Designing a minibinder against peptidyl-tRNA hydrolase

The chosen site on peptidyl-tRNA hydrolase posed a problem of mixed chemistry. Its largely helical surface set aliphatic and aromatic side chains among acidic, basic and neutral polar ones. Covering nonpolar groups releases water favorably, whereas covering polar groups costs energy unless they find new partners, and a binder had to meet both kinds at close quarters.

Target sequence: MEDLQFKQALVVRLDLKMGRGKIAVQCSHAAVAAAEEARTGHYPWWKGWINEGQRKVALKVPTFGELAKLEKAARALRLPVYLVRDMGLTQVPPGSPTCLGIGPAPAASLDSLTGDLSLL

Starting minibinder, 67 residues: MDDDDLEAYLKIVLDQFQFVFAILRSDDGDDDDDDDDDDGDDDFDEDDIAELLAMFLETWERMMEES

Co-folded model of the target and the binder:
Amino acid sequence: MEDLQFKQALVVRLDLKMGRGKIAVQCSHAAVAAAEEARTGHYPWWKGWINEGQRKVALKVPTFGELAKLEKAARALRLPVYLVRDMGLTQVPPGSPTCLGIGPAPAASLDSLTGDLSLL
Amino acid sequence: MDDDDLEAYLKIVLDQFQFVFAILRSDDGDDDDDDDDDDGDDDFDEDDIAELLAMFLETWERMMEES
């Protein structure tokens, strides 16, 4: 049951097969950087999210294409976003996207983008 | 805008460290029969922690530049 007004979504790409530790670090990077976007661009959302306890939802998608589609859609809605890129994966081009942070933002806005995604 | 917002931001960063530790502790790896030394892709090494700390310090420096 989602009774809070604001939340942040952290979306992880599964096709890189990142280990649990790398996932945690990438999600944390996405969370801090996206929150900074909200602080400078959507201050009432950021403040409300802080006051409600900083709810985060960790989600997964199977491929980069799904991650990029979400980023583009979130930017089109002018939501706070940050796409984390990691240099530790040597079998892909340097700076490959790993995790996408969206929000903090109104929960209804995030549900329109992520409501059918699987939990991490 | 000042100390209140800066304090709130620090809570975000501390919450993220707690989030990392919660993920690490929820792996239910109490079975210590895993003696493969090749599990480096799943490790939480010092480089991962240093990356988080570097990010935190960089964000802090950006905020302090406005003061």
């Amino acid at each position: 049951m989602e009774d809070l007004q604001f939340k942040q979504a952290l979306v992880v790409r599964l096709d890189l097969k990142m280990g649990r530790g790398k996932i945690a670090v990438q999600c944390s990077h996405a969370a801090v950087a996206a929150a900074e976007e909200a602080r400078t661009g959507h201050y009432p959302w950021w403040k409300g999210w802080i006051n409600e306890g900083q709810r985060k939802v960790a989600l997964k998608v199977p491929t980069f294409g799904e991650l990029a589609k979400l980023e583009k859609a979130a930017r089109a809605l002018r939501l706070p976003v940050y796409l984390v890129r990691d240099m530790g994966l040597t079998q892909v081009p340097p700076g490959s996207p790993t995790c996408l942070g969206i929000g903090p933002a109104p929960a209804a806005s995030l549900d329109s983008l992520t409501g059918d995604l699987s939990l991490l | 805008m000042d100390d209140d917002d800066l304090e709130a931001y620090l809570k975000i960063v501390l919450d993220q460290f707690q989030f990392v530790f919660a993920i690490l502790r929820s792996d239910d790896g109490d079975d210590d029969d895993d003696d493969d030394d090749d599990d480096g892709d799943d490790d939480f090494d010092e480089d991962d922690i240093a990356e988080l700390l570097a990010m935190f310090l960089e964000t802090w420096e950006r905020m302090m530049e406005e003061s």

All structures and binding effects described here were predicted by a model, and none was observed in an experiment. Each design was made from, and compared with, the best design so far, and changes always refer to the binder.

1. L52V+M55R decreased predicted affinity. In the binder's second helix, a leucine became shorter and β-branched, and a nonpolar methionine became a charged arginine. Neither the starting design nor this one could be placed reliably on the target, so contacts could not explain the loss.

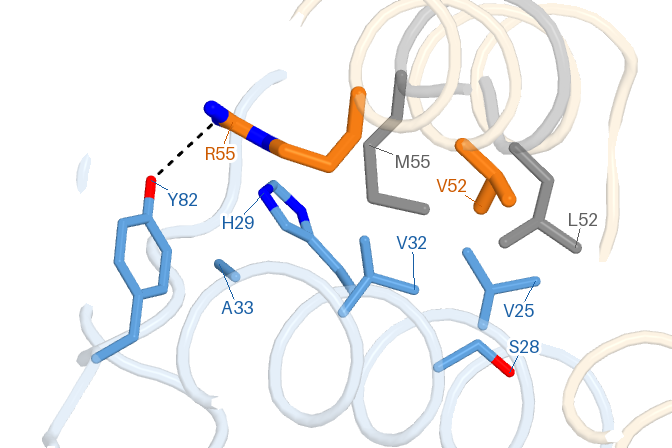
L52V+M55R near target Val25, His29 and Val32, with old side chains in gray, new ones in orange and target residues in blue. Only one of the repeated predictions is pictured each time, with dashes for its possible hydrogen bonds; the discussion ignores those that don't recur across predictions.

2. With M55H+M63Q, the binder was less likely to bind, by the model. Two methionines of the second helix gave way to more polar residues. Lost nonpolar surface was a possible cause, but the binding geometry remained uncertain, and the changes were dropped.

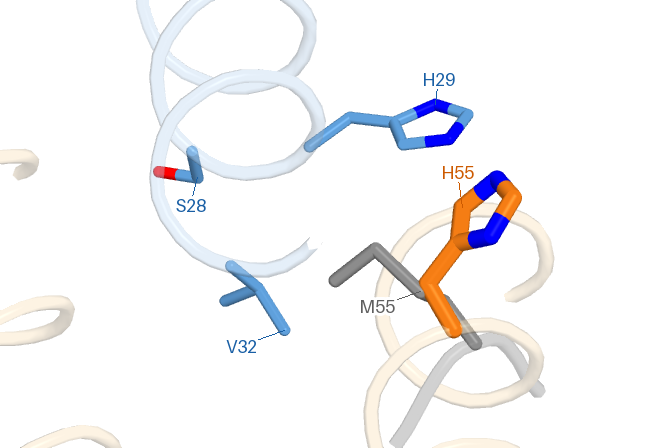
M55H with target Ser28, His29 and Val32.

3. A8V+Y9L left predicted affinity about the same. The pair enlarged a small side chain in the first helix and made its aromatic neighbor aliphatic, without producing a dependable placement on the target.

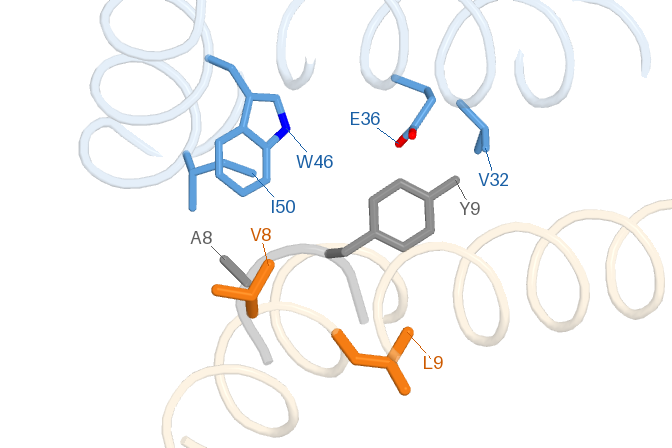
A8V+Y9L with target Val32, Glu36, Trp46 and Ile50.

4. The predicted effect of D5Q+I12V was neutral. Here the model did place the first helix: binder Gln5 grazed target Arg39, and binder Val12 lay at the edge of contact with target Val32, Trp49, Ile50 and Gln54. Such glancing contacts presumably buried little surface, and the starting design was retained.

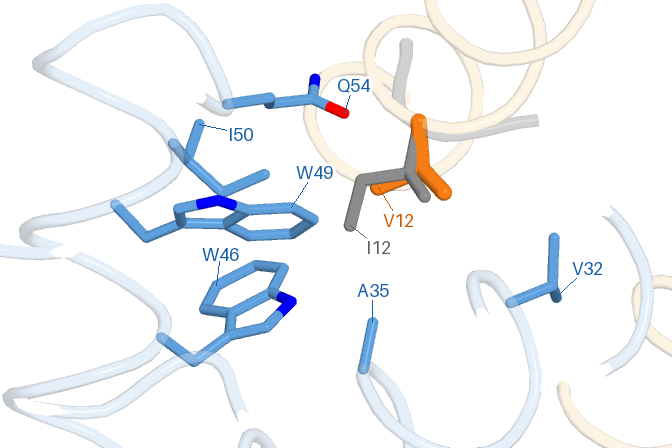
I12V with target Val32, Trp49, Ile50 and Gln54.

5. D28S made no appreciable difference to predicted binding. It removed one carboxylate from a very acidic stretch of the binder, whose position on the target stayed unresolved.

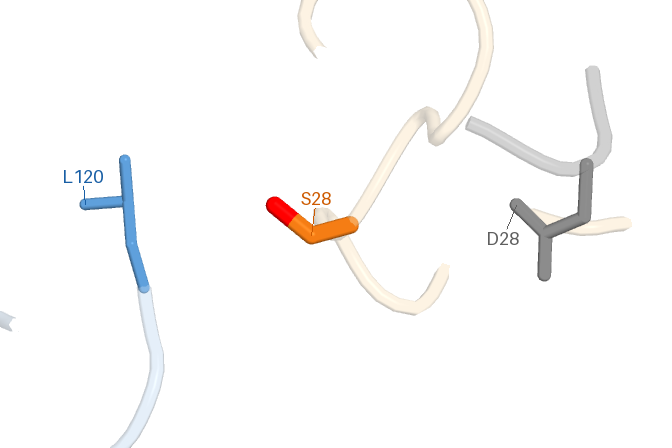
D28S with target Leu120, the old binder superimposed on the new pose.

6. For D43V+L52N, the predicted effect was negative. The second helix traded an acid for a nonpolar residue and a leucine for a polar amide. No trustworthy contacts were available, although valine and asparagine are both indifferent helix formers and might have loosened the fold.

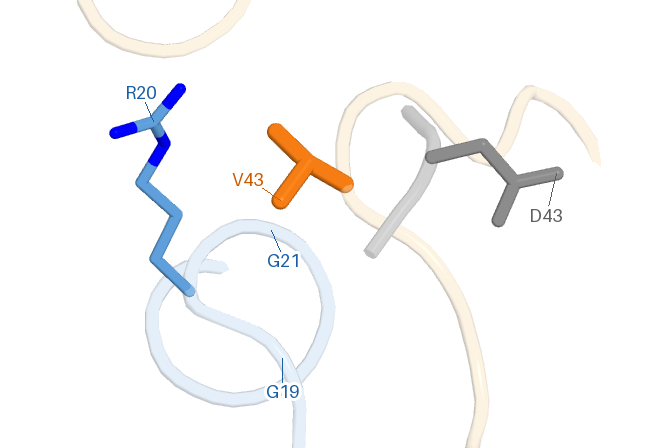
D43V with target Gly19, Arg20 and Gly21.

7. K11E+L52H lowered predicted affinity, again without a settled binding geometry. Designs 1, 6 and 7 had all replaced binder Leu52 and all lost ground, which suggested that this leucine was useful. Each included a second change, however, in this case a charge reversal in the first helix, so the blame could not be assigned.

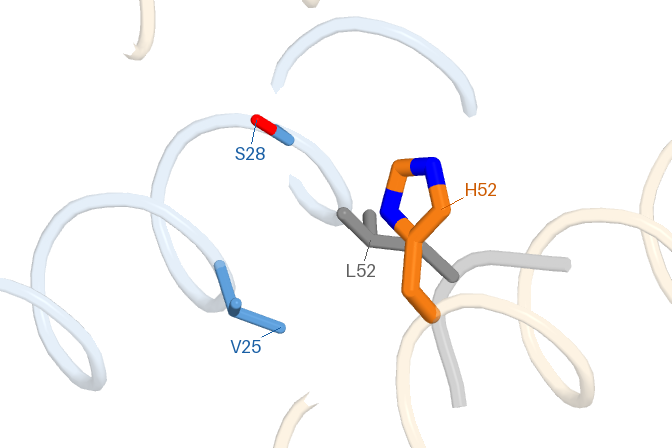
L52H with target Val25 and Ser28.

8. After M1Y+D5F, the binder was about as likely to bind as before, by the model. Adding aromatic rings near its amino terminus gave no well-defined complex, and the starting sequence remained the best design so far.

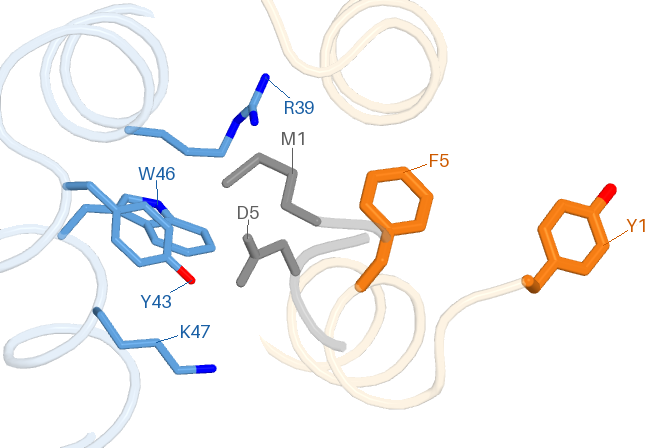
M1Y+D5F with target Arg39, Tyr43, Trp46 and Lys47.

9. Y9F+K11S increased predicted affinity, and both changes were carried forward. The previously uncertain complex became defined, with binder Ser11 hydrogen-bonded to target Gln54 through side-chain and backbone interactions. Binder Phe9 made no persistent contact with the target. A short hydroxyl side chain plausibly suited the glutamine better than a long, charged lysine, but the loss of the tyrosine hydroxyl could have helped indirectly.

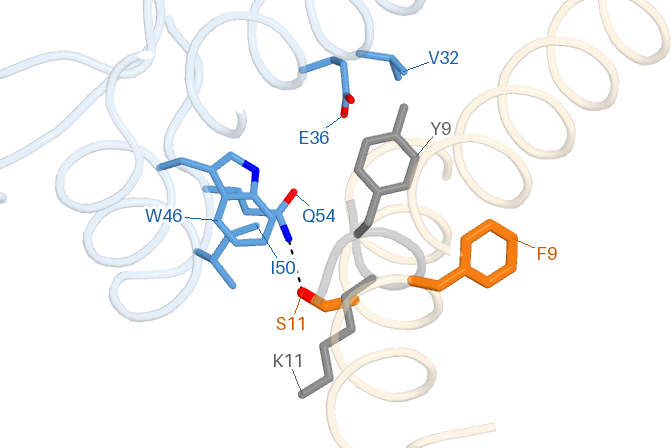
Y9F+K11S with target Val32, Glu36, Ile50 and Gln54.

10. R62M had a neutral predicted effect and was not kept. Binder Arg62 had both packed against target Glu36 and formed a salt bridge with it, whereas methionine preserved only the packing. The ion pair apparently contributed little, as is common where water competes for both charges.

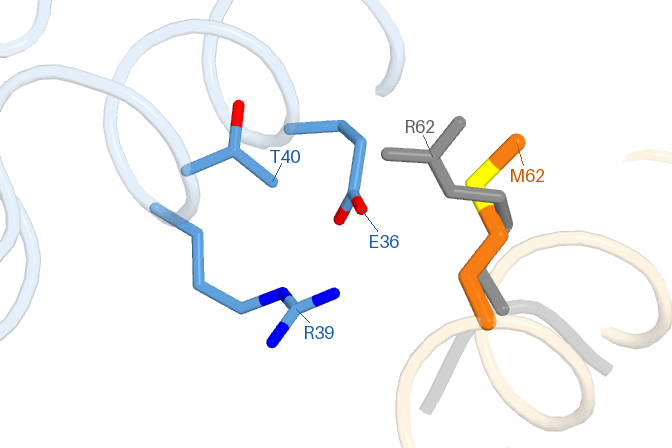
R62M with target Glu36, Arg39 and Thr40.

11. With D43F+E51D, predicted affinity held steady. Binder Phe43 only brushed target Gly21, as the aspartate had, and shortening binder Glu51 removed its contact with target Val25. Elsewhere, binder Asp5 gained contacts with target Tyr43 and Trp46, while binder Ser11, Gln16 and Phe19 lost some of theirs. Gains and losses may have cancelled, and the pair was set aside.

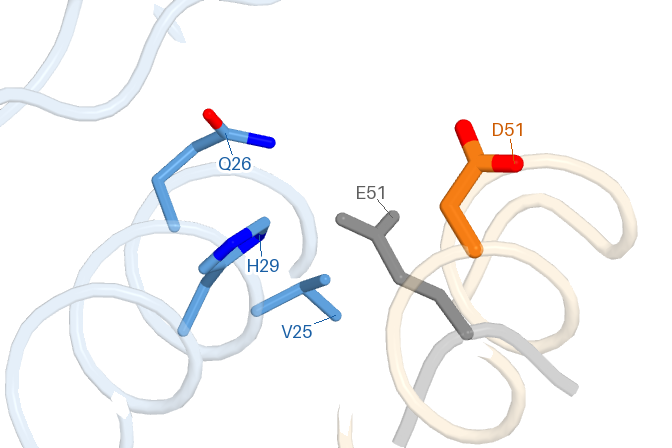
E51D with target Val25, Gln26 and His29.

12. D15Q left the modelled likelihood of binding essentially unchanged. Glutamine rested against target Gln54 as binder Asp15 had, but gave up the salt bridge to target Lys56. This charge pair, too, seemed dispensable, though removing it brought no advantage.

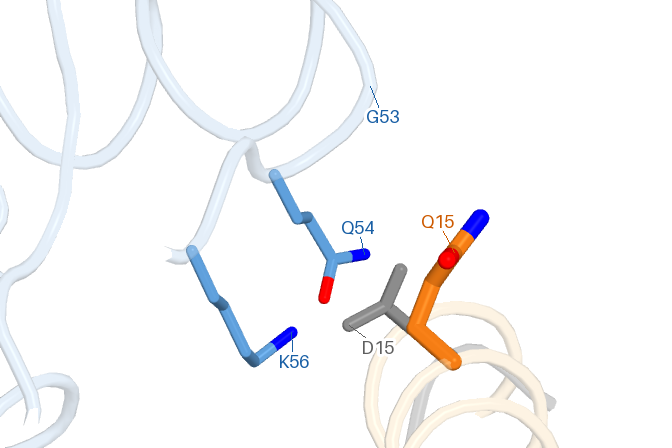
D15Q with target Gly53, Gln54 and Lys56.

13. The predicted effect of D15Q+S26Y was negligible. Binder Gln15 replaced the salt bridge to target Lys56 with a hydrogen bond, and binder Tyr26 lay against target Arg20, which serine had scarcely reached. Binder Asp5 again engaged target Tyr43 and Trp46. However, binder Leu24 lost its own contact with that arginine, and binder Gln16 and Phe19 lost packing, so the interface seemed rearranged more than strengthened. Neither change was retained.

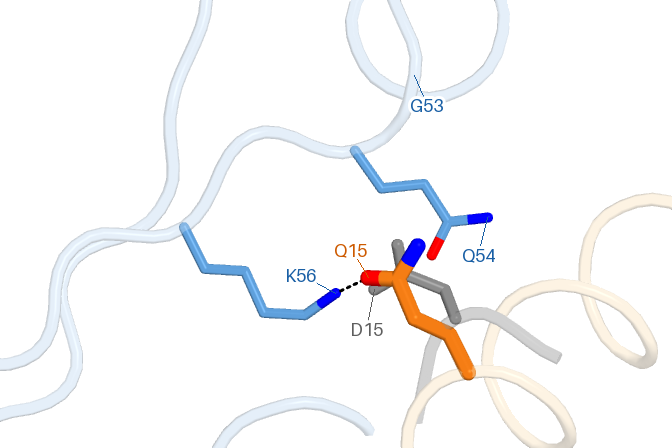
D15Q with target Gly53, Gln54 and Lys56.

14. F19M+R62S produced no clear shift in predicted affinity. Binder Phe19 had touched target Leu10, Cys27 and Lys56, while methionine touched target Ala24 and Cys27. Binder Ser62 lost the arginine's hold on target Glu36. Binder Asp5 gained contacts as Asp15, Gln16 and Leu24 shed some. A flexible nonpolar side chain appeared able to stand in for the ring, but design 9 remained the best design so far.

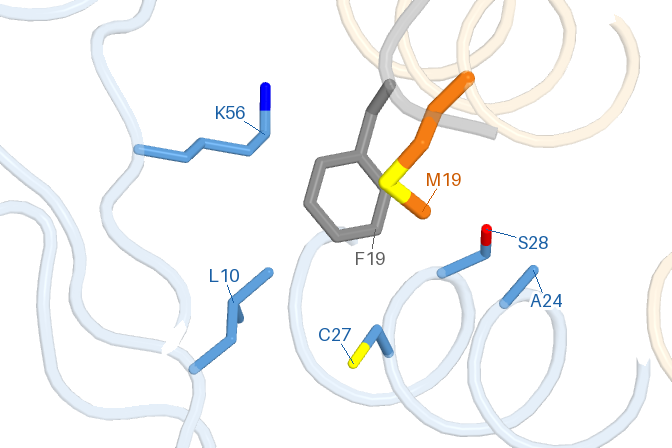
F19M with target Leu10, Ala24, Cys27 and Lys56.

15. R62E left the binder about equally likely to bind, by the model. The glutamate still packed against target Glu36, now bringing like charges together, and a backbone hydrogen bond with target Arg39 may have offset the repulsion. With basic, nonpolar, small polar and acidic residues all tolerated, binder position 62 appeared undemanding. Arginine stayed.

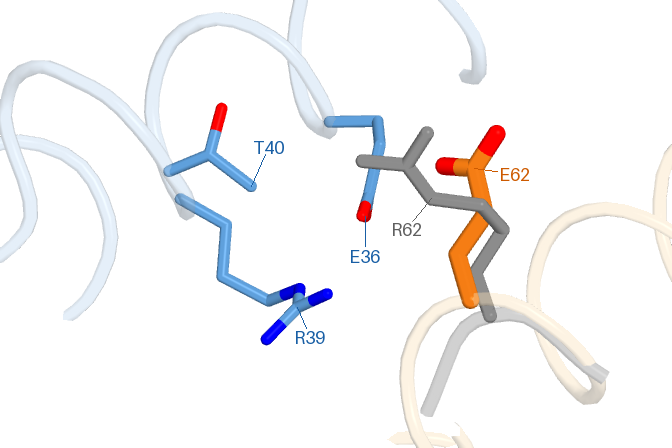
R62E with target Glu36, Arg39 and Thr40.

16. F44Y+D48L increased predicted affinity greatly, and this became the best design so far. Binder Asp48 had contacted target Val25 alone, whereas leucine spread across target Gly21, Lys22 and Val25. A glycine, a valine and the hydrocarbon stem of a lysine offer a largely nonpolar surface, which leucine could probably cover without the cost of dehydrating a carboxylate. Binder Tyr44 gave up the phenylalanine's contact with target Val25 and found no stable replacement. The whole binder also shifted: its Met1 met target Arg39 and its Asp5 hydrogen-bonded to target Tyr43, while some contacts with target Gln54 and Leu10 disappeared. The gain therefore could not be credited to either change alone.

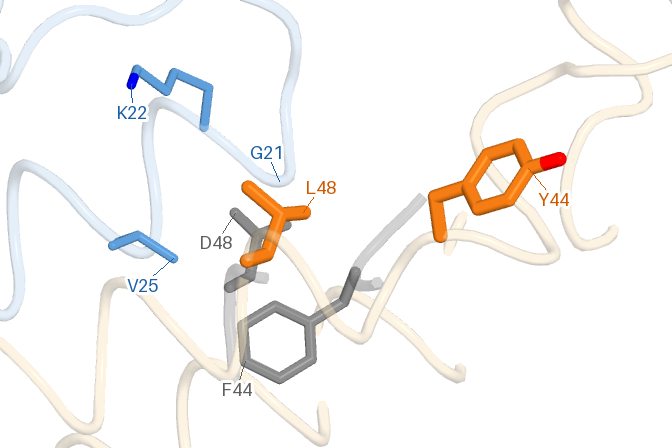
F44Y+D48L with target Gly21, Lys22 and Val25.

17. M63F had a positive predicted effect and was carried forward. Binder Met63 had leaned on target Glu36, and phenylalanine reached target Arg39 as well. Both of these charged residues have methylene groups against which a broad, rigid ring can lie, a likely source of the benefit. Binder Phe9 also came into contact with target Glu36. The improvement came despite lost packing between binder Met1 and target Arg39 and between binder Ile12 and target Ala35, and despite a broken salt bridge between binder Asp15 and target Lys56.

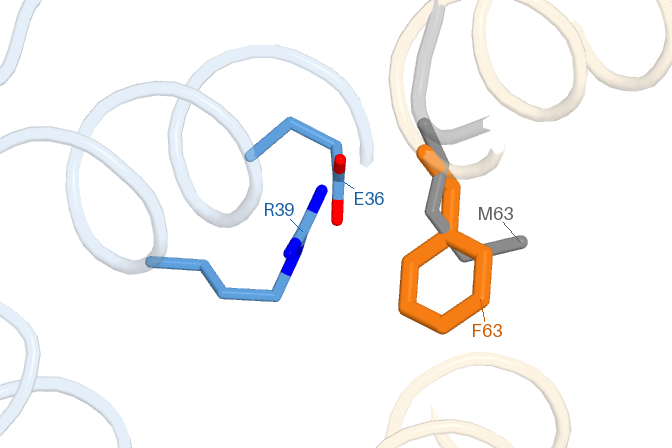
M63F with target Glu36 and Arg39.

18. A8D made the binder far less likely to bind, by the model, and was discarded. The methyl group of binder Ala8 had nestled against target Trp46 and Ile50. With aspartate there, the complex could no longer be predicted reliably. The likeliest explanation was that a larger, charged group would have to shed water against nonpolar side chains that offered no compensation.

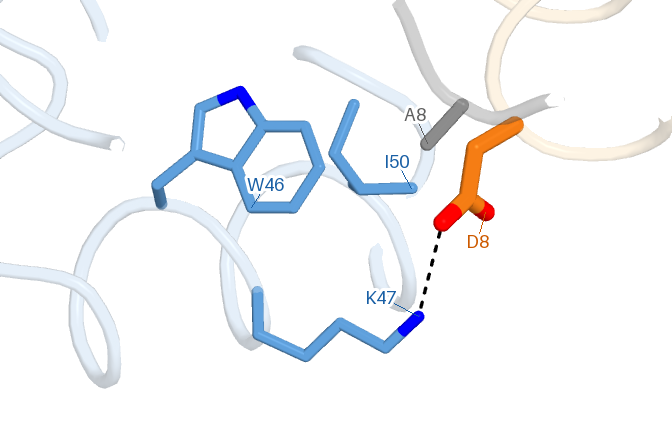
A8D with target Trp46, Lys47 and Ile50.

19. With Q16A+M55L, predicted affinity decreased sharply. Binder Gln16 had hydrogen-bonded to target Ser28 and Lys56 while packing against target Ser28, Ala31 and Val32, and alanine kept only the packing with the serine. Binder Met55 had covered target His29 and Val32, whereas leucine touched target Ser28 and His29. Both positions thus let go of target Val32. Binder Phe19 and Val20 also lost packing, and binder Tyr44 lost a hydrogen bond it had by then formed to the backbone of target Lys22. Contacts regained by binder Ile12 and Asp15 did not compensate. The center of the interface had probably loosened, though the share of each change was unknown.

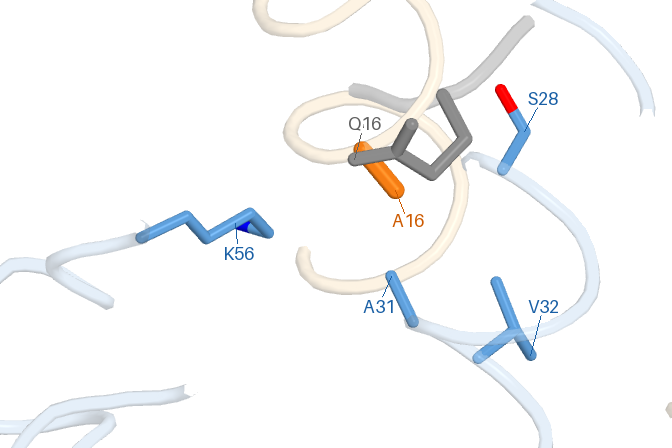
Q16A with target Ser28, Ala31, Val32 and Lys56.

Design 17 was the best overall. It carried Y9F+K11S+F44Y+D48L+M63F, had a confidently modelled interface, and was predicted to bind far better than the starting design.

Final sequence: MDDDDLEAFLSIVLDQFQFVFAILRSDDGDDDDDDDDDDGDDDYDEDLIAELLAMFLETWERFMEES

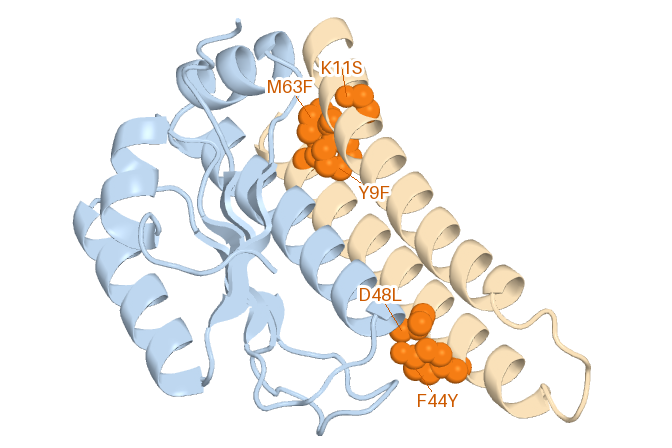
The final complex, with the target in pale blue, the binder in pale orange and side chains that differ from the start as orange spheres.

The predictions favored two helices that laid nonpolar side chains along the target's exposed hydrocarbon. The clearest evidence, from single changes, supported a small, uncharged residue at binder position 8, against target Trp46 and Ile50, and an aromatic ring at position 63, across target Glu36 and Arg39. The largest predicted gain came jointly from binder Leu48, over target Gly21, Lys22 and Val25, and binder Tyr44, which in the final model bonded to the target backbone. Between these patches, binder Ile12, Val13, Met55 and Thr59 gathered around target Val32.

Polar residues were favored where they had hydrogen-bond partners, namely binder Gln16 with target Ser28 and Lys56, and binder Ser11 with target Gln54, although neither position was tested alone. The salt bridges at binder positions 15 and 62 counted for little when removed. The predictions argued against placing an acid at position 8 and against replacing Gln16 and Met55 together with shorter side chains. More tentatively, they discouraged replacing binder Leu52 or making position 55 polar.